The starting design was a 117-residue nanobody, modelled against a largely helical, alanine-rich patch of arsenate reductase from Sphingomonadaceae.

Target sequence: MTVKVERGIRAGMKATIYHNPRCGTSRNALAILEEAGAVVTIVEYLKTPPSRETLARLYAKAGITPRQGLRVKEPAAAALAGAPDDAILDAMAADPILIERPIVKTEKGVVLARPADKVREVL

Starting nanobody: QVQLAESGGGLVQPGGSLRLSCSASGGDFGIYFMGWYRQAPGKQRELVASIIQIKGVYTNYADSVKGRFTISRDNVEKRVYLEMNNLKPEDTAVYYCNARFGLDEYWGQGTQVTVSS

Structure prediction before any mutation:
Amino acid sequence: MTVKVERGIRAGMKATIYHNPRCGTSRNALAILEEAGAVVTIVEYLKTPPSRETLARLYAKAGITPRQGLRVKEPAAAALAGAPDDAILDAMAADPILIERPIVKTEKGVVLARPADKVREVL
Amino acid sequence: QVQLAESGGGLVQPGGSLRLSCSASGGDFGIYFMGWYRQAPGKQRELVASIIQIKGVYTNYADSVKGRFTISRDNVEKRVYLEMNNLKPEDTAVYYCNARFGLDEYWGQGTQVTVSS
Repeated sequence: MTVKVERGIRAGMKATIYHNPRCGTSRNALAILEEAGAVVTIVEYLKTPPSRETLARLYAKAGITPRQGLRVKEPAAAALAGAPDDAILDAMAADPILIERPIVKTEKGVVLARPADKVREVL
Repeated sequence: QVQLAESGGGLVQPGGSLRLSCSASGGDFGIYFMGWYRQAPGKQRELVASIIQIKGVYTNYADSVKGRFTISRDNVEKRVYLEMNNLKPEDTAVYYCNARFGLDEYWGQGTQVTVSS
């Protein structure tokens, strides 16, 4: 479920975070966005999975490959060790637990915020 | 809930072959990532082979079994297979079927494979 939060009439930098609230890095990245005064749209990607096309655009804008966005700590990721990028994207769209998090998108770009401080690169 | 049951283990001489089968019941089998793990006495459980089927079929093998073992799946019959050829004493272990999707993870009871003269 995507929740769009708009705060008052004041405008700040718009940010989208692909967020897992059970992940400390993801929570820290969100905190950085909020401290910066961003207008944050939170996508809980485990509940509202991004499409394969959305993931591809996010990774391209972040300057990383889908493989670099793969959560290798997931045991299922091992089957993808030799897989092409298209297959990795298909797998992520089918089972979003495979998506490394958090991904943060702003008007300045996209970053995979690990560590969370990388969010500052797109503020 | 998914329940997994392995079969096909046994005693075989070095160089022999076995085919393990894992049947699944309950749940939507087609969405699960499937794997075979093994555990020898006194050792940690290790991944042997895994298979994912989204639009294509993708497999991965431990280096120690590449070229000798083949994993496959039949989503209609809800089965995963491990064809084991040119078996070696170091392949002796209990073999476990595993299914994963999201936060869900399921294991079978295991089937013993013993490779001995």

Every structure and binding verdict here came from prediction, not measurement. Residues are numbered sequentially along each chain, not by an antibody scheme.

The nanobody's CDR1 rested Phe33 on the target's Ala76. In CDR2, Ile52, Ile54 and Tyr58 covered target Ala79, Ala83, Ala87 and Ala91, while Lys55 formed a salt bridge with target Asp90. Framework Asn60 met target Ala78 and Ala79. In CDR3, Arg100 lay against target Pro75, Phe101 against target Ala94 and Asp95, and the Gly102 backbone hydrogen-bonded to that aspartate.

## Mutant 1: S50R/L103Y

Let's talk about S50R/L103Y, which hurt predicted binding. Binder Ser50 and Leu103 had only grazed target Ala79 and Ile97, respectively. The mutant docked differently: Arg50 formed salt bridges with target Asp86 and Asp90 and touched Ala87, while Tyr103 lay on target Ala81 and Gly82, hydrogen-bonding to the Ala81 backbone. The new contacts apparently did not make up for leaving the original pose. The starting design remained the incumbent.

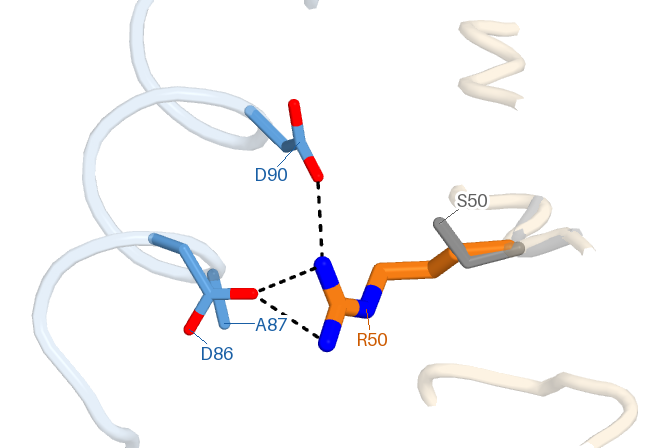
S50R with the old binder laid onto the new pose, showing the old side chain in gray, the new in orange, and target Asp86, Ala87 and Asp90 in blue. Throughout, dashed lines are the polar contacts of just the one model drawn; the text follows the consensus of the predictions, so the two can differ.

## Mutant 2: S50T/R100Y

Predicted affinity for S50T/R100Y was severely compromised. Binder Ser50 had brushed target Ala79 and Arg100 had leaned on target Pro75, but the mutant could not be placed reliably. Neither swap could be blamed individually, and both were dropped.

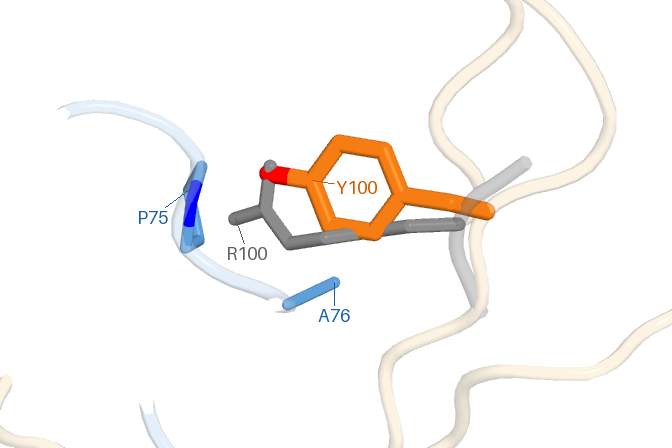
R100Y, laid onto the earlier design's pose, beside target Pro75 and Ala76.

## Mutant 3: F33Y

F33Y likely disfavored complex formation, according to the prediction. The ring still met target Ala76, but its added hydroxyl came with shifts elsewhere. Binder Tyr32 gained target Ala94 and Ile52 gained target Leu80, while CDR3 lost its packing against Pro75 and Asp95. Binder Lys55 also came near the target's like-charged Arg52. These costs may have outweighed the gains, and Phe33 stayed.

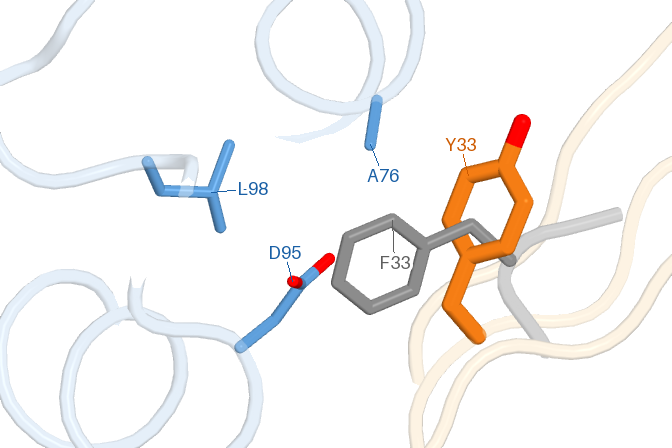
F33Y with target Ala76, Asp95 and Leu98.

## Mutant 4: L103Y

The model said L103Y alone strengthened the interface. Where leucine had just skimmed target Ile97, tyrosine packed against target Arg22, Leu46 and Ile97 and hydrogen-bonded to Asn20. A longer, aromatic side chain with a polar tip seemed well suited to this mixed surface, which suggested that the first mutant's trouble involved S50R. This became the incumbent.

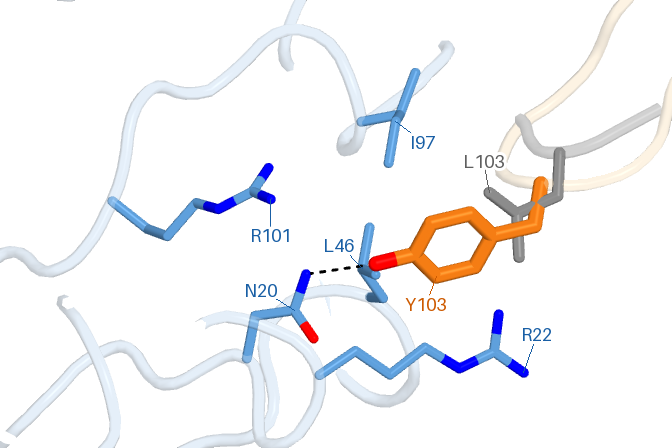
L103Y with target Asn20, Arg22, Leu46, Ile97 and Arg101.

## Mutant 5: F33I/G102Y

Consider F33I/G102Y: it badly hurt predicted binding. In the incumbent, Phe33 covered target Pro75 and Ala76, and the Gly102 backbone bonded to target Asp95. The mutant had no dependable pose and was set aside. Losing the ring could have mattered, as could replacing a flexible glycine with something bulky.

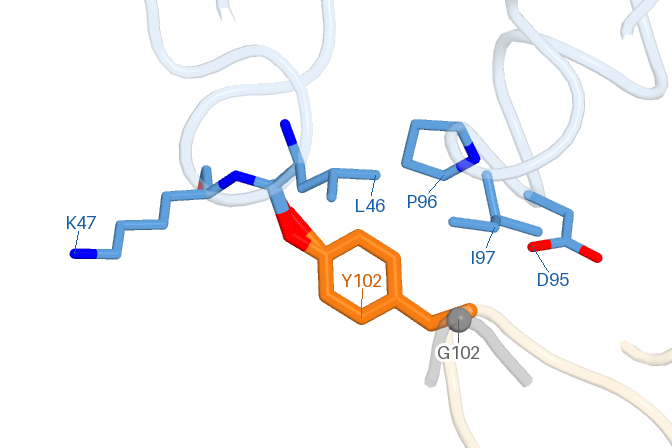
G102Y with target Leu46, Lys47, Asp95, Pro96 and Ile97.

## Mutant 6: F101K

Computed affinity for F101K improved. Lysine lay against target Asp95 as phenylalanine had, while binder Ile54 lost its contact with target Ala87. A positive charge plausibly suited the acidic neighbor better than a hydrophobic ring did, although no salt bridge appeared. F101K joined L103Y in the incumbent.

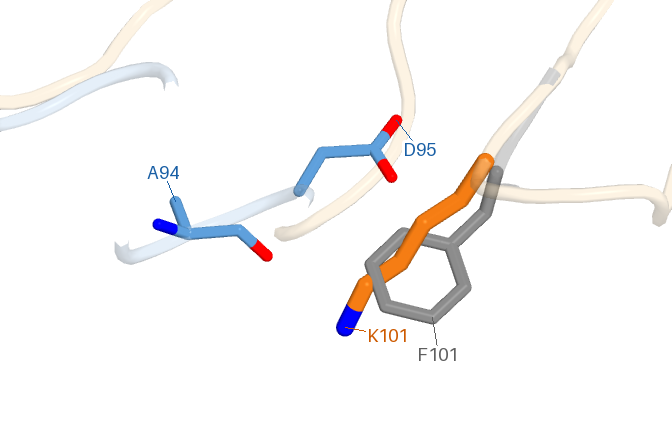
F101K beside target Ala94 and Asp95.

## Mutant 7: I54V

I54V left predicted complex formation essentially unaffected. Valine reached the same target residues as isoleucine, Asp90 and Ala91, so the extra carbon seemed dispensable. The incumbent kept Ile54.

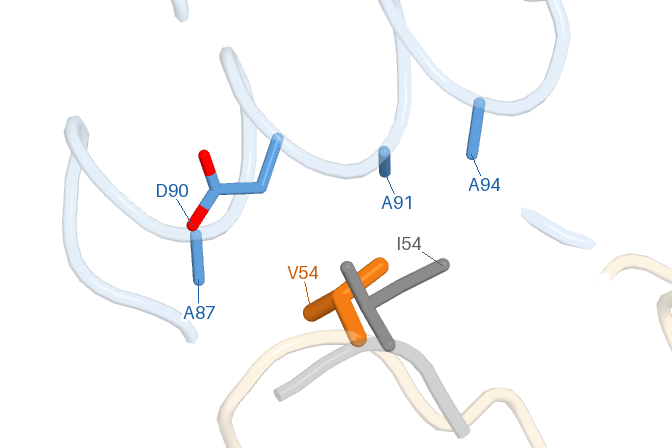
I54V with target Ala87, Asp90, Ala91 and Ala94.

## Mutant 8: F33I

In the model, F33I alone greatly weakened the interface. With the binder's ring gone from target Pro75 and Ala76, no trustworthy pose emerged. Isoleucine is also hydrophobic, so shape was probably the issue: a flat aromatic face can stack on proline in a way that a branched chain cannot. Phe33 was retained.

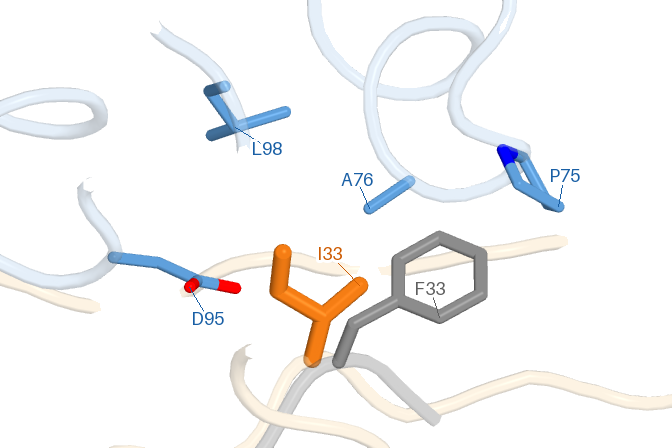
F33I with target Pro75, Ala76, Asp95 and Leu98.

## Mutant 9: I54K

Let's turn to I54K, which sharply hurt predicted binding. Binder Ile54 had rested on target Asp90 and Ala91. Lysine might have been expected to pair with the aspartate, but the mutant found no convincing placement and was dropped. Perhaps a long, charged chain fitted poorly where compact hydrophobic ones had sat.

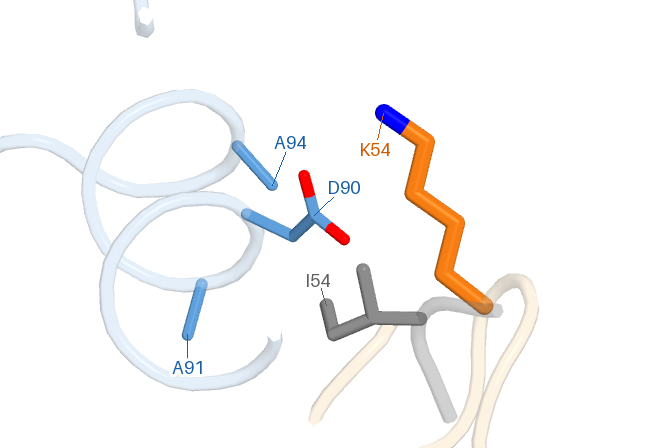
I54K, laid onto the earlier design's pose, near target Asp90, Ala91 and Ala94.

## Mutant 10: I52F/R100K

Modelled affinity for I52F/R100K improved. Binder Ile52 had packed against target Leu80, whereas Phe52 spread across Ala76, Leu80, Ala91 and Leu98. Binder Lys100 kept arginine's contact with target Pro75 and added a salt bridge to Glu74. Meanwhile, binder Ile54 and Lys55 lost their packing against target Ala91 and Asp90, respectively. Fuller hydrophobic coverage, the new charge pair or both could explain the gain. Both swaps entered the incumbent.

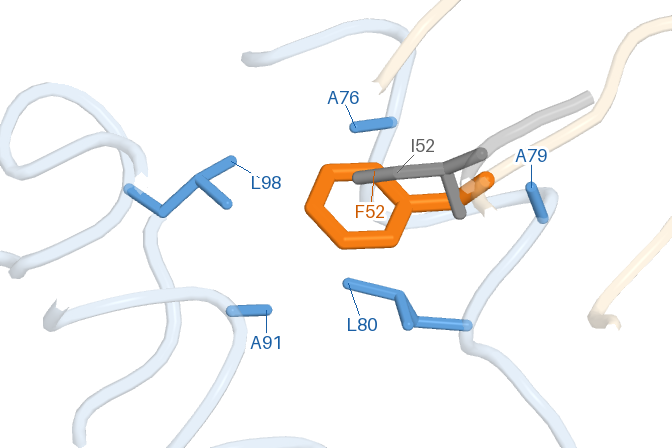
I52F with target Ala76, Ala79, Leu80, Ala91 and Leu98.

## Mutant 11: I54V

On this new background, I54V again made little difference to predicted complex formation. Isoleucine had packed against target Asp90, while valine only brushed Asp90, Ala91 and Ala94. That packing apparently contributed little. Ile54 stayed.

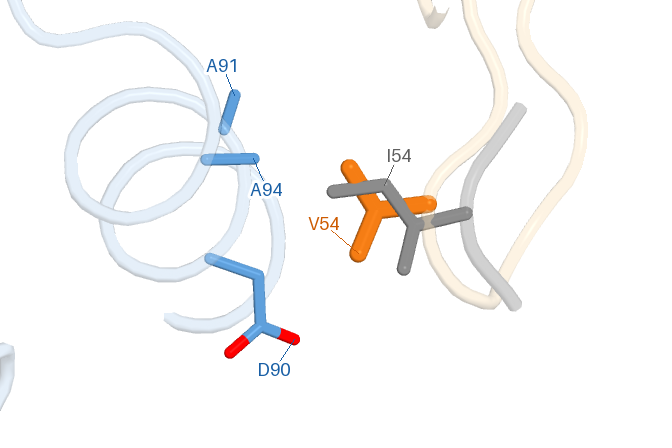
I54V beside target Asp90, Ala91 and Ala94.

## Mutant 12: E105Q

The model said E105Q left the interface intact. Neither glutamate nor glutamine at this CDR3 position made lasting contact with the target, probably why removing the charge mattered so little. The swap was not kept.

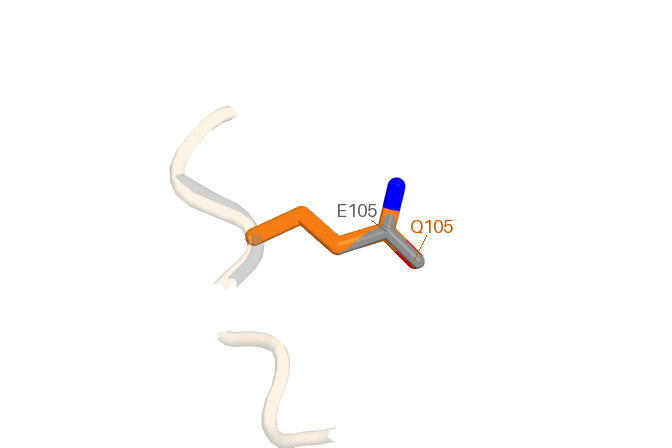
E105Q, with no target residue close enough to be drawn.

## Mutant 13: Y103D

Now for Y103D, which hurt predicted binding severely. Aspartate gave up the tyrosine's hydrogen bond to target Asn20 and its packing against Arg22, Leu46 and Ile97, leaving only glancing contact with Arg22 and Ile97. An opposite charge near the arginine seemed a poor substitute for the ring's reach and surface. Tyr103 remained.

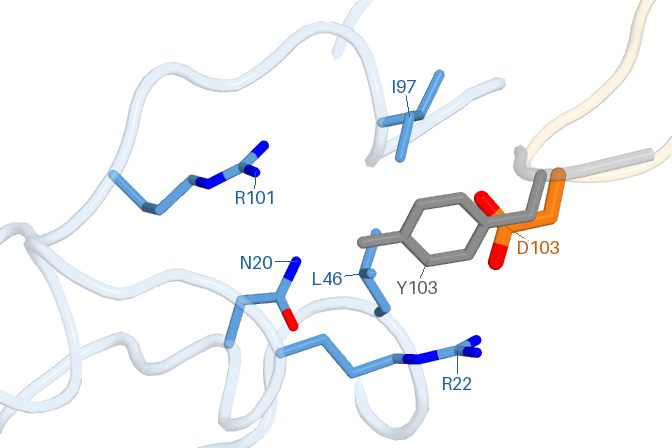
Y103D with target Asn20, Arg22, Leu46, Ile97 and Arg101.

## Mutant 14: K101R/Y103T

Expected affinity for K101R/Y103T was heavily compromised, and the pose was uncertain. By now binder Lys101 only skimmed target Ala94 and Asp95, while Tyr103 engaged target Asn20, Arg22, Leu46 and Ile97. Losing the tyrosine was a plausible cause, but neither swap was tested alone. The incumbent stood.

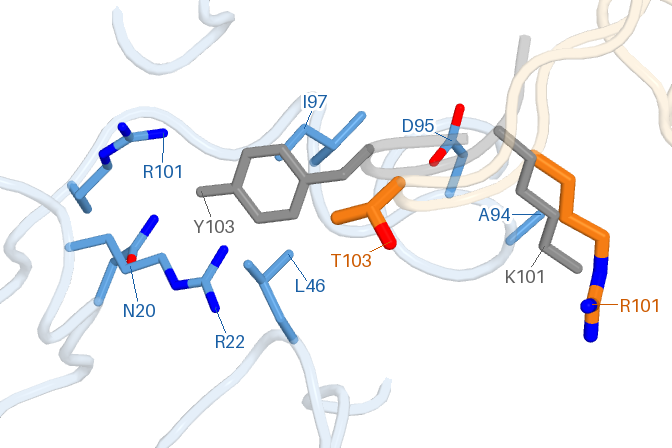
K101R/Y103T with target Asn20, Arg22, Leu46, Ala94, Asp95, Ile97 and Arg101.

## Mutant 15: F52N/T59F

F52N/T59F was predicted to strongly disfavor complex formation. Binder Phe52 had covered target Ala76, Leu80, Ala91 and Leu98, while Thr59 scarcely reached target Ala79. The mutant could not be docked with confidence and was discarded. A small polar residue on that hydrophobic patch may have been costly, though added bulk at position 59 could also have contributed.

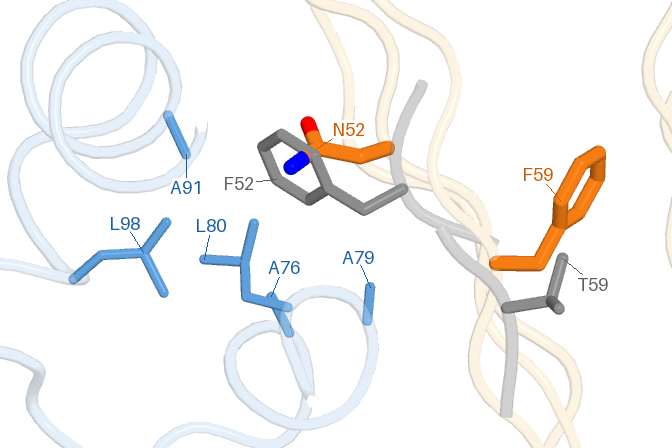
F52N/T59F with target Ala76, Ala79, Leu80, Ala91 and Leu98.

## Mutant 16: Y58R

According to the model, Y58R greatly weakened the interface. Binder Tyr58 had spanned target Leu80, Ala83, Pro84 and Ala87. Arginine kept Leu80 and Ala83 and picked up Ala79, but lost Pro84 and Ala87. Binder Lys55 regained target Asp90 without rescuing the result. This nonpolar stretch presumably suited a ring better than a charge, and Tyr58 stayed.

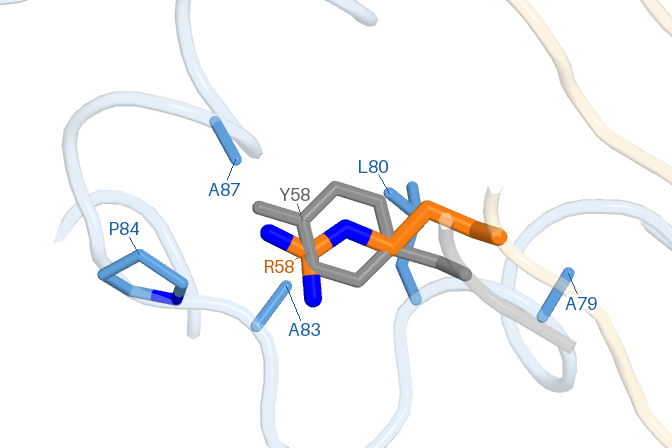
Y58R with target Ala79, Leu80, Ala83, Pro84 and Ala87.

## Mutant 17: F33V

Let's look at F33V, which hurt predicted binding. Valine held on to target Ala76 but lost Pro75. Binder Tyr32 left target Ala94, Tyr58 traded target Pro84 for Ala79, and Ile54 and Lys55 regained target Ala91 and Asp90. The missing ring was again a likely cause, though the contacts did not explain why valine fared less badly than isoleucine had on earlier backgrounds. The incumbent was unchanged.

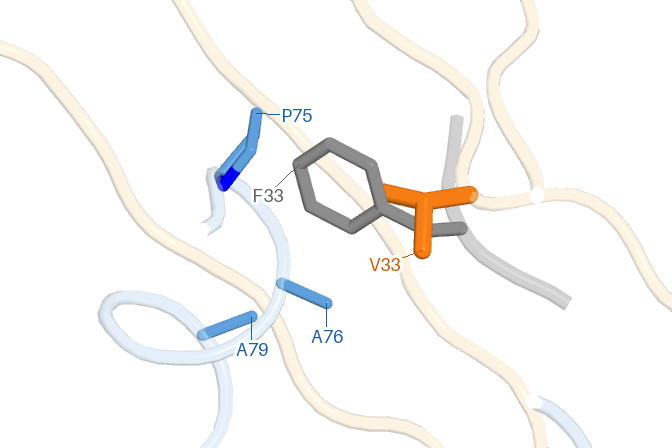
F33V with target Pro75, Ala76 and Ala79.

## What this target wants from a binder

The best design was mutant 10, carrying I52F/R100K/F101K/L103Y. It was predicted to bind far better than the start, with a confidently modelled interface.

Final nanobody: QVQLAESGGGLVQPGGSLRLSCSASGGDFGIYFMGWYRQAPGKQRELVASIFQIKGVYTNYADSVKGRFTISRDNVEKRVYLEMNNLKPEDTAVYYCNAKKGYDEYWGQGTQVTVSS

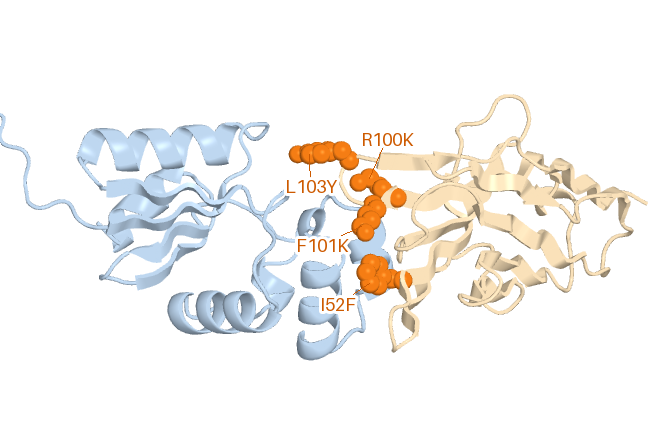
The final complex, with the target in pale blue, the binder in pale orange and the side chains that differ from the start as orange spheres.

The predictions favored aromatic side chains over the target's alanines, prolines and leucines. On the binder, that meant Phe33 against target Pro75 and Ala76, Tyr58 along target Leu80, Ala83, Pro84 and Ala87, and Tyr103 reaching target Arg22, Leu46 and Ile97 while hydrogen-bonding to Asn20. Phe52, on the target's Leu80 and Leu98 patch, was favored together with Lys100, which paired with target Glu74.

They also preferred lysine to phenylalanine at binder position 101, near target Asp95, and accepted either isoleucine or valine at 54. Binder Tyr32, Asn60 and the Gly102 backbone supplied further contacts that were never tested on their own, while position 105 tolerated losing its charge.

The predictions argued against replacing Phe33 with a branched residue or even tyrosine, and against lysine at 54, arginine at 58 or aspartate at 103. A nearby opposite charge on the target was not enough to justify a swap: the favored designs kept their packing at the main aromatic positions and placed charges around it.